The target is the toluene efflux pump ttgABC operon repressor from Coprococcus, or possibly one domain of it.

Target sequence: MRRDPEKTYEKILEVSSKLFFEKGYENTSLQDIVNNLDGLTKGAVYHHFSSKDDILDAIEDKLLVENNPFKKVLVYSELTGIELIKKAFLLGIEDQEQQYYNKISMKIWRQSEKIQSPKMIAKMIEINKNILAPDLCKIVEKGIKDGSVDTKYPMEISEQILLQINIGLLLAISDITEKELTGKIEFISEWTKNMGVDFLDKELKEKLKHVFMEYCE

Starting minibinder, 94 residues: MTEKEKEELIELVREIAEKLKEAGLKPIIVDALRANIERLINEYADATSDERKEKILKELLEEVEFLVKFVAKSGDPEAEKLLIEFIKKLFKAV

The two are predicted to dock like this:
């Protein structure tokens, strides 16, 4: 029987996610995952992953990449670049499936003290820099052409917007009050406006605050 | 909550989950929600103190809120009918 490494990788993620959600992350061992992978050995699983933490990280990465709002909004060709940026962040916040998965993942990370681990932070930076920022940059460049965005640094501002929202706010949630969170969001709003990318209106700021307050518990 | 009520609630959430997947919601995430609701229903049925039941019910209602959101996203009339029945039976059982 010929092995397809990409099929094996995807099969491991599929079976693992089912087990994590049916039995709970803590109650699922790598052996449980191997036992539920018809025709695969323990060695095949270890070829792709060194731990169940690595598997969970890969599941989250896959869901983030597959649900990339900066690609999804490109179908709205009639909107200006700034309108597309706002719509992309609204879609990312309002996607109920991703919200649910993020809520479960944050509980696991908080209980296991992984939420601020160097490995998790490095992974988040990698995804935001290499996957999300290039796609946001294309929208910023559209905004420069249509006059809705005024920046000389489309990639740099894209990287910084994502750093502040996706990483900066997340790192603060373990020890932040609603007042402090509001202050951080207002700072980001003023900063992006001053840098020529004025997308954080009142509606989006309130929705962003609401999402991150749910993570704080 | 009786054993019969528990079994009826679990069957309903399973039917709702199948309709959500047919409507195009991601199977991994739908099954996560279904599994969490089933677990909490089982824990509620097994709980012996009112304090523990109240704690489990609070968590269960948070998960049901997401079930409502998923059904609304699906736009599927059959999922909506099943959700209404699930909610009615849940409030009778708790």
């Amino acid at each position: 029987m010929r092995r397809d490494p990409e099929k094996t990788y995807e099969k491991i993620l599929e079976v693992s996610s089912k087990l994590f959600f049916e039995k709970g992350y803590e109650n699922t061992s790598l052996q449980d995952i191997v036992n539920n992978l018809d025709g695969l050995t323990k060695g095949a699983v270890y070829h792709h992953f060194s731990s169940k933490d690595d598997i969970l990280d890969a599941i989250e990465d896959k869901l983030l990449v597959e649900n990339n709002p900066f690609k999804k909004v490109l179908v709205y060709s009639e909107l200006t670049g700034i309108e597309l940026i706002k719509k992309a962040f609204l879609l990312g916040i309002e996607d109920q499936e991703q919200q649910y998965y993020n809520k479960i993942s944050m509980k696991i990370w908080r209980q296991s003290e992984k939420i601020q681990s160097p490995k998790m932070i490095a992974k988040m930076i990698e995804i935001n820099k290499n996957i999300l920022a290039p796609d946001l940059c294309k929208i910023v460049e559209k905004g420069i052409k249509d006059g809705s965005v005024d920046t000389k640094y489309p990639m740099e501002i894209s990287e910084q917007i994502l750093l502040q929202i996706n990483i900066g706010l997340l790192l603060a949630i373990s020890d932040i009050t609603e007042k402090e969170l509001t202050g951080k969001i207002e700072f980001i709003s003023e900063w992006t406006k001053n840098m020529g990318v004025d997308f954080l209106d009142k509606e989006l700021k309130e929705k962003l605050k609401h999402v991150f307050m749910e993570y704080c518990e | 909550m009786t054993e019969k009520e528990k079994e009826e609630l679990i069957e309903l959430v399973r039917e709702i989950a199948e309709k959500l997947k047919e409507a195009g919601l991601k199977p991994i995430i739908v099954d996560a929600l279904r599994a969490n609701i089933e677990r909490l229903i089982n824990e509620y049925a097994d709980a012996t103190s009112d304090e523990r039941k109240e704690k489990i019910l609070k968590e269960l209602l948070e998960e049901v809120e997401f079930l409502v959101k998923f059904v609304a996203k699906s736009g599927d009339p059959e999922a909506e009918k099943l959700l209404i029945e699930f909610i009615k039976k849940l409030f009778k059982a708790v």

The site is mostly helical, including target Phe21, Glu22, Leu63 and the stretch from Gln96 to Lys107. All structures and effects on binding here come from prediction, not laboratory tests. Each step alters the parent, the best design so far; substituted residues are always the binder's, and their contact partners the target's.

Q: Binder Leu33 packs on target Tyr100, Glu62 pairs with Lys103, and Phe70 rests on Gln96, Glu97 and Tyr100. What do L33A, E62R and F70V do?

A: The design ranks far worse, with no reliable placement. Shrinking hydrophobic side chains and reversing a paired charge could each hurt.

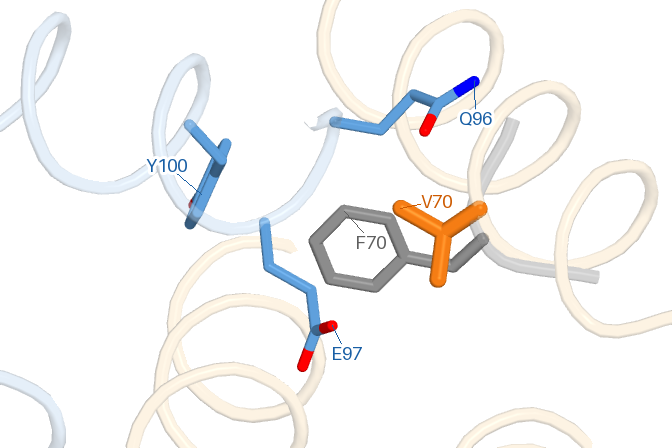
F70V overlaid on the parent's pose near Gln96, Glu97 and Tyr100, with the old side chain gray, the new orange and target residues blue. These views use one predicted model apiece and draw its polar contacts as dashes; some don't hold up in repeat predictions, and the text doesn't count them.

Q: Binder loop residue Lys26 lies near target Lys72 and makes a backbone hydrogen bond to Glu97; Ala35 touches Glu22. How do K26N and A35G fare?

A: Predicted affinity rises, giving a new parent. Asn26 keeps the backbone bond and adds a hydrogen bond to Glu66, while Gly35 only grazes the target. Relief of charge repulsion may help, though neither substitution is tested alone.

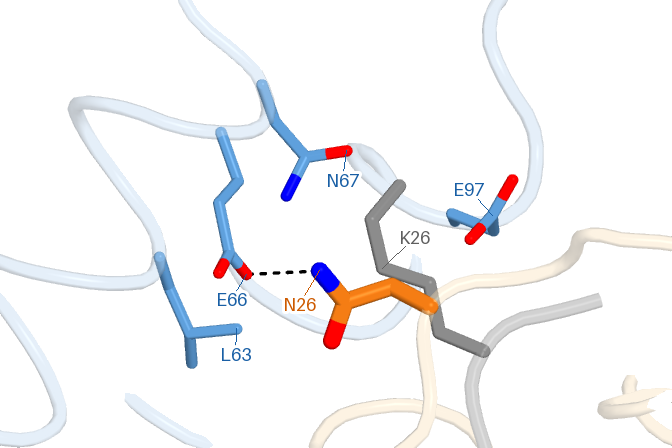
K26N near target Glu66 and Glu97.

Q: Binder Asn26 bonds to Glu66 and Glu97, Glu63 engages Tyr100 and Lys103, and Lys69 packs on Gln96. What follows from N26D, E63H and K69R?

A: The combination is computed to be strongly unfavorable. No dependable pose emerges, so contacts cannot explain why.

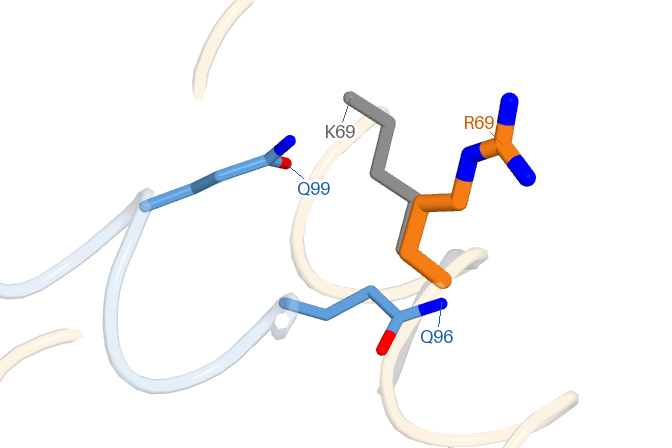
K69R overlaid on the parent's pose near target Gln96 and Gln99.

Q: In the binder's second helix, Asp31 brushes Phe21 and Leu33 sits on Tyr100. What about D31N with L33M?

A: This step ranks worse. Asn31 grazes Glu14 and Met33 still meets Tyr100. Flexible methionine may fit less snugly than leucine, but the contacts settle little.

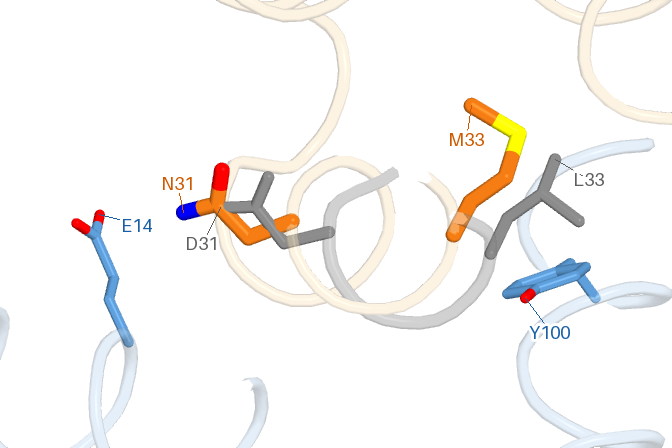
L33M and D31N with target Glu14 and Tyr100.

Q: Binder Arg34 forms a salt bridge with Glu22, Lys73 with Asp95 and Glu97, and Phe70 reaches Tyr100. What happens with R34W, F70Y and K73A?

A: Predicted affinity falls sharply. Trp34 lies against Lys18, Tyr70 loses Tyr100, and Ala73 scarcely reaches Gln96. The lost salt bridges and aromatic packing probably both matter.

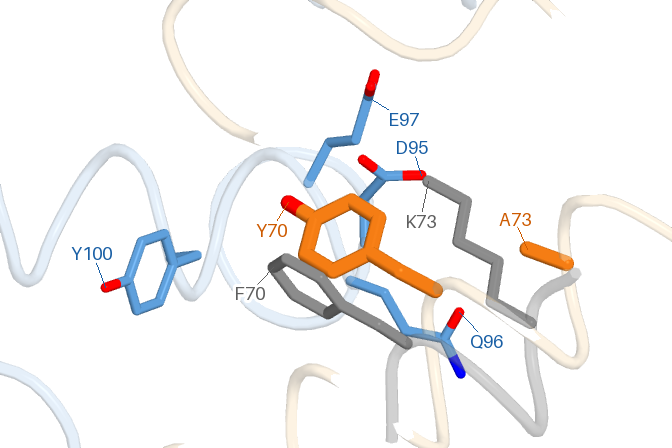
F70Y and K73A near target Asp95, Gln96, Glu97 and Tyr100.

Q: Binder Ile29 nestles among Leu63, Glu97, Tyr100 and Tyr101, close to Asn26 and its bond to Glu66. How do N26K and I29K compare with the parent?

A: They rank far worse, and the model cannot place the binder confidently. Lys29 would plausibly bury a charge in largely hydrophobic surroundings, and Lys26 may revive the repulsion with target Lys72.

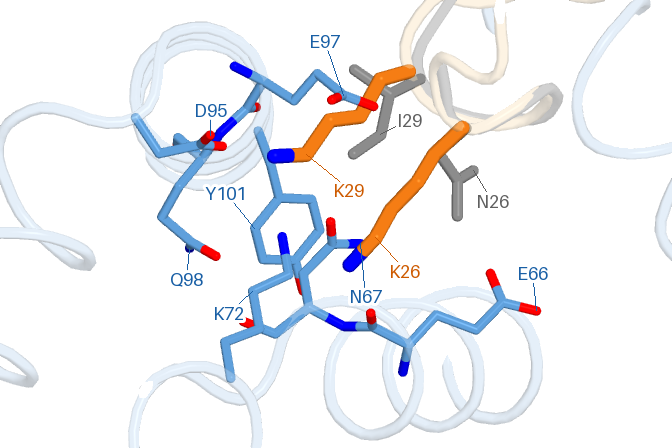
I29K and N26K overlaid on the parent's pose near target Glu66, Lys72, Glu97 and Tyr101.

Q: Binder Leu25 packs on Glu97, Ala45 has no steady partner, and Glu63 engages Tyr100 and Lys103. What do L25F, A45I and E63H bring?

A: The design is predicted to bind better and becomes the parent. Phe25 stays on Glu97, Ile45 remains clear of the target, and His63 gives up the salt bridge but still bonds and packs with Tyr100. Binder Asp31, Ala32 and Asn36 gain packing on Lys18, Tyr101 and Phe21 respectively, suggesting that their helix seats better.

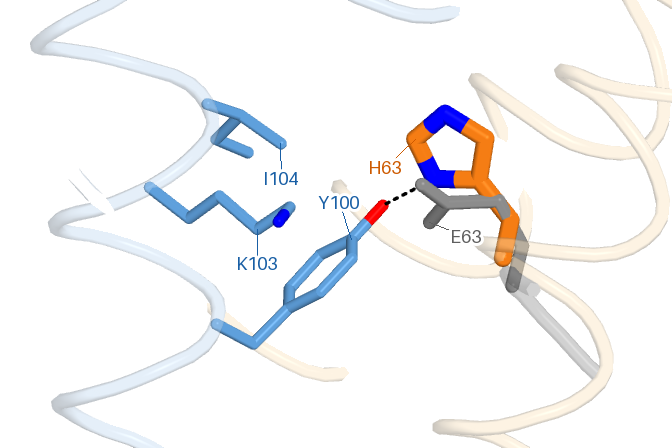
E63H near target Tyr100, Lys103 and Ile104.

Q: Binder Arg39 bonds to the Phe21 backbone and lies along Glu22 and Lys23; Leu33 touches Tyr100, and Lys69 Gln96. What is the effect of L33M, R39E and K69R?

A: The step ranks far worse. Met33 keeps Tyr100 and Arg69 adds a bond to Gln99, but Glu39 loses steady contact. Glutamate cannot replace arginine as a hydrogen-bond donor, and target Glu22 may repel it.

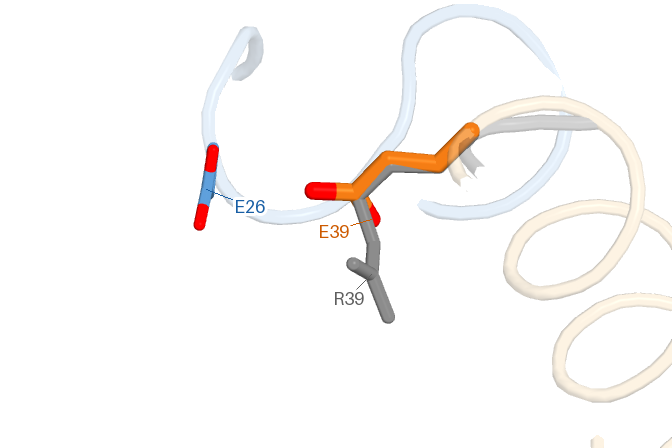
R39E near target Glu26, with the old binder overlaid on the new pose.

Q: Binder Glu54 and Ala72 lack steady partners, while Lys69 rests on Gln96. Where do E54K, K69R and A72E lead?

A: Predicted affinity is about unchanged, and the parent stays. Arg69 keeps Gln96 and pairs with Glu214; the others remain out of contact. Arginine seems tolerated here, shifting suspicion in the previous step toward L33M and R39E.

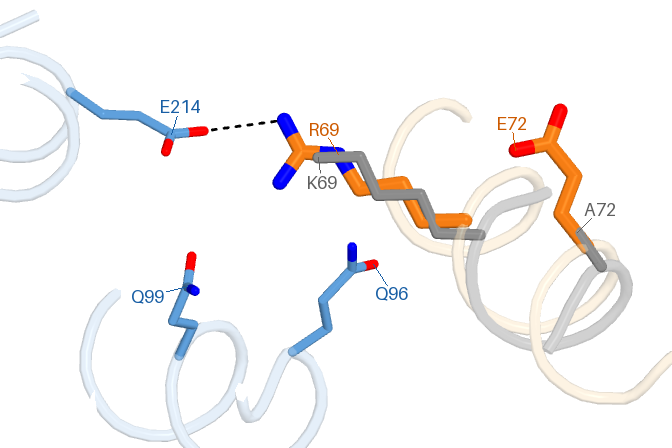
K69R and A72E with target Gln96, Gln99 and Glu214.

Q: Binder Gly35 skims Phe21 and Glu22, between Leu33 on Tyr100 and Arg39 on the Phe21 backbone. How do L33M, G35N and R39E perform?

A: They are computed to be very unfavorable. Asn35 bonds to the Phe21 backbone, but Glu39 again disengages and binder Ala32 loses Tyr101. The new bond apparently cannot make up for losing arginine, though Met33 may share the blame.

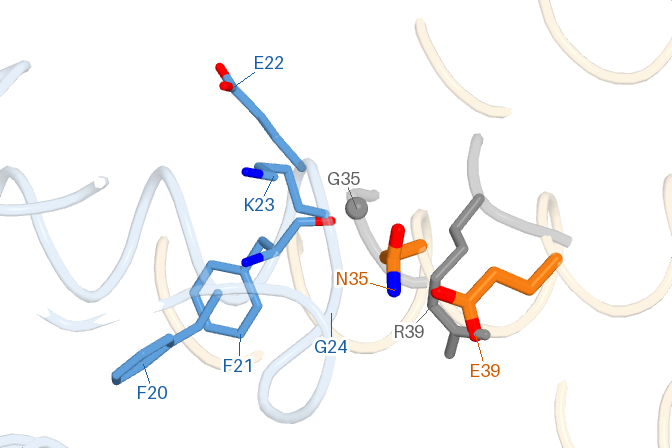
R39E and G35N near target Phe21, Glu22, Lys23 and Gly24.

Q: Binder Phe25 lies on Glu97, and Ala32 touches Phe21 and Tyr101. What comes of F25W and A32R?

A: The design ranks far worse and has no trustworthy pose. A long, charged arginine probably cannot fit between those rings, although tryptophan may also contribute.

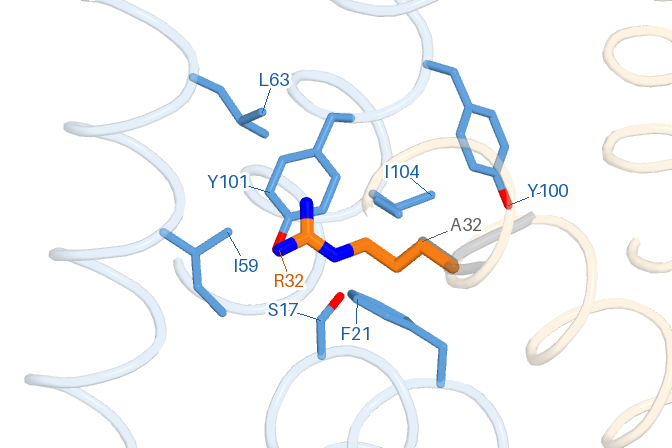
A32R overlaid on the parent's pose near target Phe21, Tyr100 and Tyr101.

Q: With binder Ala32 against those same rings and Lys73 just brushing Gln96 and Glu97, what do A32F and K73P do?

A: Predicted affinity drops steeply. Phe32 keeps Phe21 but loses Tyr101, Pro73 has no steady contact, and binder Arg34 parts from Glu22. Added bulk may lever the helix away, while proline may disrupt the third helix.

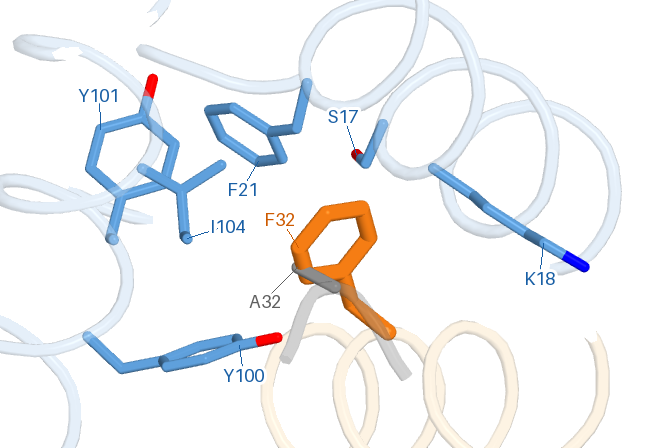
A32F near target Phe21, Tyr100 and Tyr101.

Q: Binder Asn26 bonds to Glu66 and Glu97, whereas Val56 and Lys80 would replace Ile56 and Glu80, which lack steady partners. How do N26D, I56V and E80K fare?

A: The design ranks better and takes over as parent. Asp26 keeps the backbone bond to Glu97 but sits near like-charged Glu66, and the other substitutions stay off the target. Binder Ile28 gains Tyr101 and Arg39 gains Gly24, yet the substituted residues' own contacts do not explain the gain.

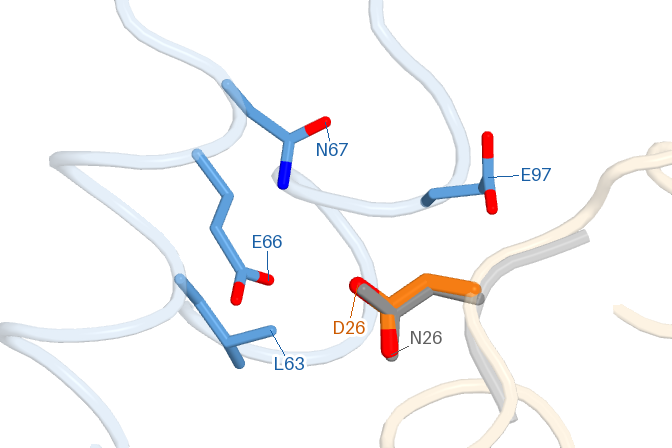
N26D near target Glu66 and Glu97.

Q: Binder Ala32 meets Phe21 and Tyr101, and His63 bonds to Tyr100. What results from A32L and H63Y?

A: The pair is predicted to bind far worse, with no settled pose. Every enlargement at position 32 has accompanied a large loss, suggesting tight space, though none came alone.

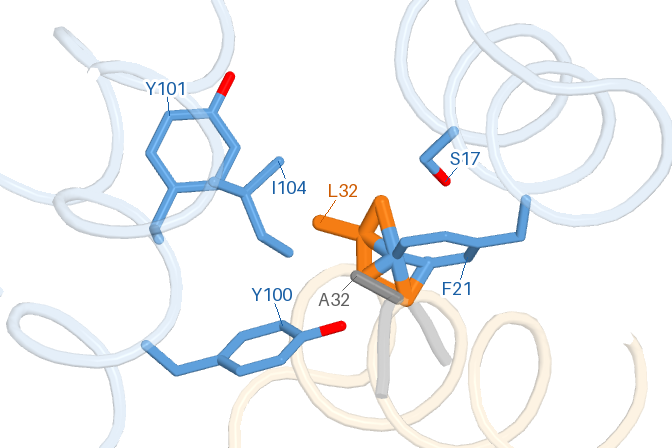
A32L near target Phe21, Tyr100 and Tyr101.

Q: Binder Phe25 touches Glu97, Arg34 pairs with Glu22, and Lys69 packs on Gln96. What about F25L, R34S and K69N?

A: This step ranks far worse. Leu25 retains Glu97 and Asn69 bonds to Gln96, but Ser34 loses contact, and binder Ile28 and Ala32 leave Tyr101. As with R34W, the missing salt bridge is a likely contributor.

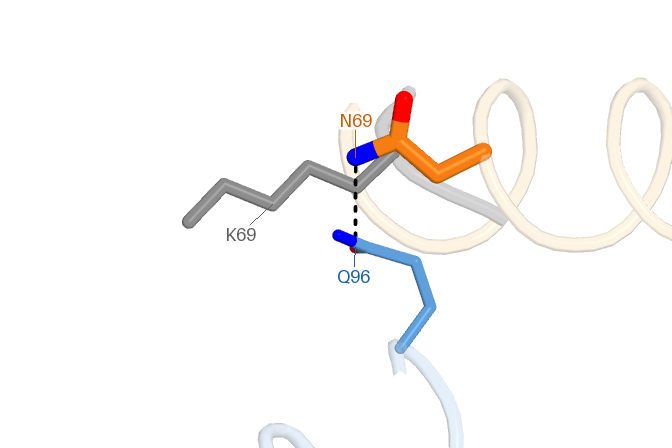
K69N beside target Gln96.

Q: Binder Phe25, Asp31 and Leu33 pack on Glu97, Lys18 and Tyr100 respectively. What do F25M, D31E and L33R do?

A: They are computed to be highly unfavorable, and placement is uncertain. A charge replacing leucine against Tyr100 is a plausible cause, but is not isolated.

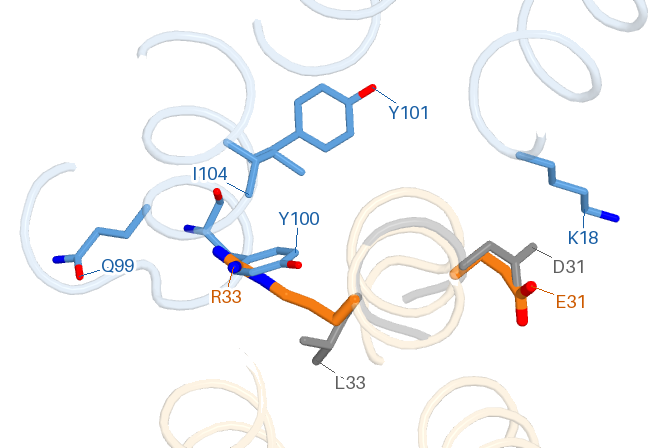
L33R and D31E overlaid on the parent's pose near target Lys18 and Tyr100.

The best design carries L25F, K26D, A35G, A45I, I56V, E63H and E80K. It ranks far better than the start, with a confidently predicted interface.

Final sequence: MTEKEKEELIELVREIAEKLKEAGFDPIIVDALRGNIERLINEYIDATSDERKEKVLKELLEHVEFLVKFVAKSGDPEAKKLLIEFIKKLFKAV

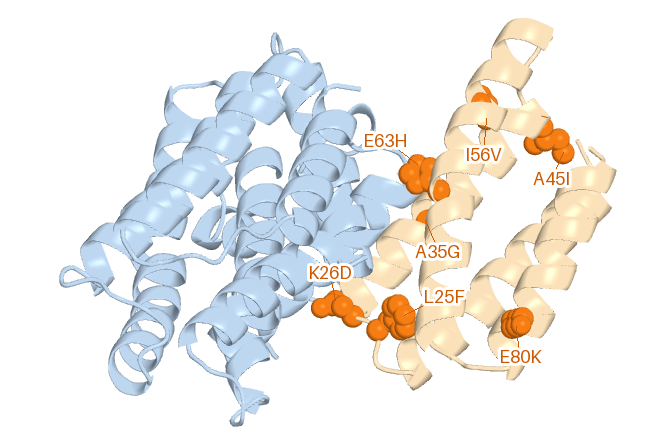
The final complex, target pale blue and binder pale orange, with changed side chains as orange spheres.

The predictions favor hydrophobic binder residues around target Tyr100 and Tyr101: Ile28, Ile29, Leu33, Phe66 and Phe70, with a small Ala32 against Phe21 and Tyr101. Binder Asn36 and His63 supply hydrogen bonds to Tyr100. Around this core, the predictions favor binder Arg34 paired with target Glu22, Arg39 bonded to the Phe21 backbone, and asparagine or aspartate at 26, keeping the backbone bond to Glu97. Binder Glu59 and Lys73 add salt bridges to Lys107 and Glu97, and position 69 appears to accept lysine or arginine.

Since substitutions always came in groups, the cautions are inferences: avoid bulk at binder position 32, positive charge at 26, 29 or 33, and replacing Leu33, Arg34, Arg39 or Phe70.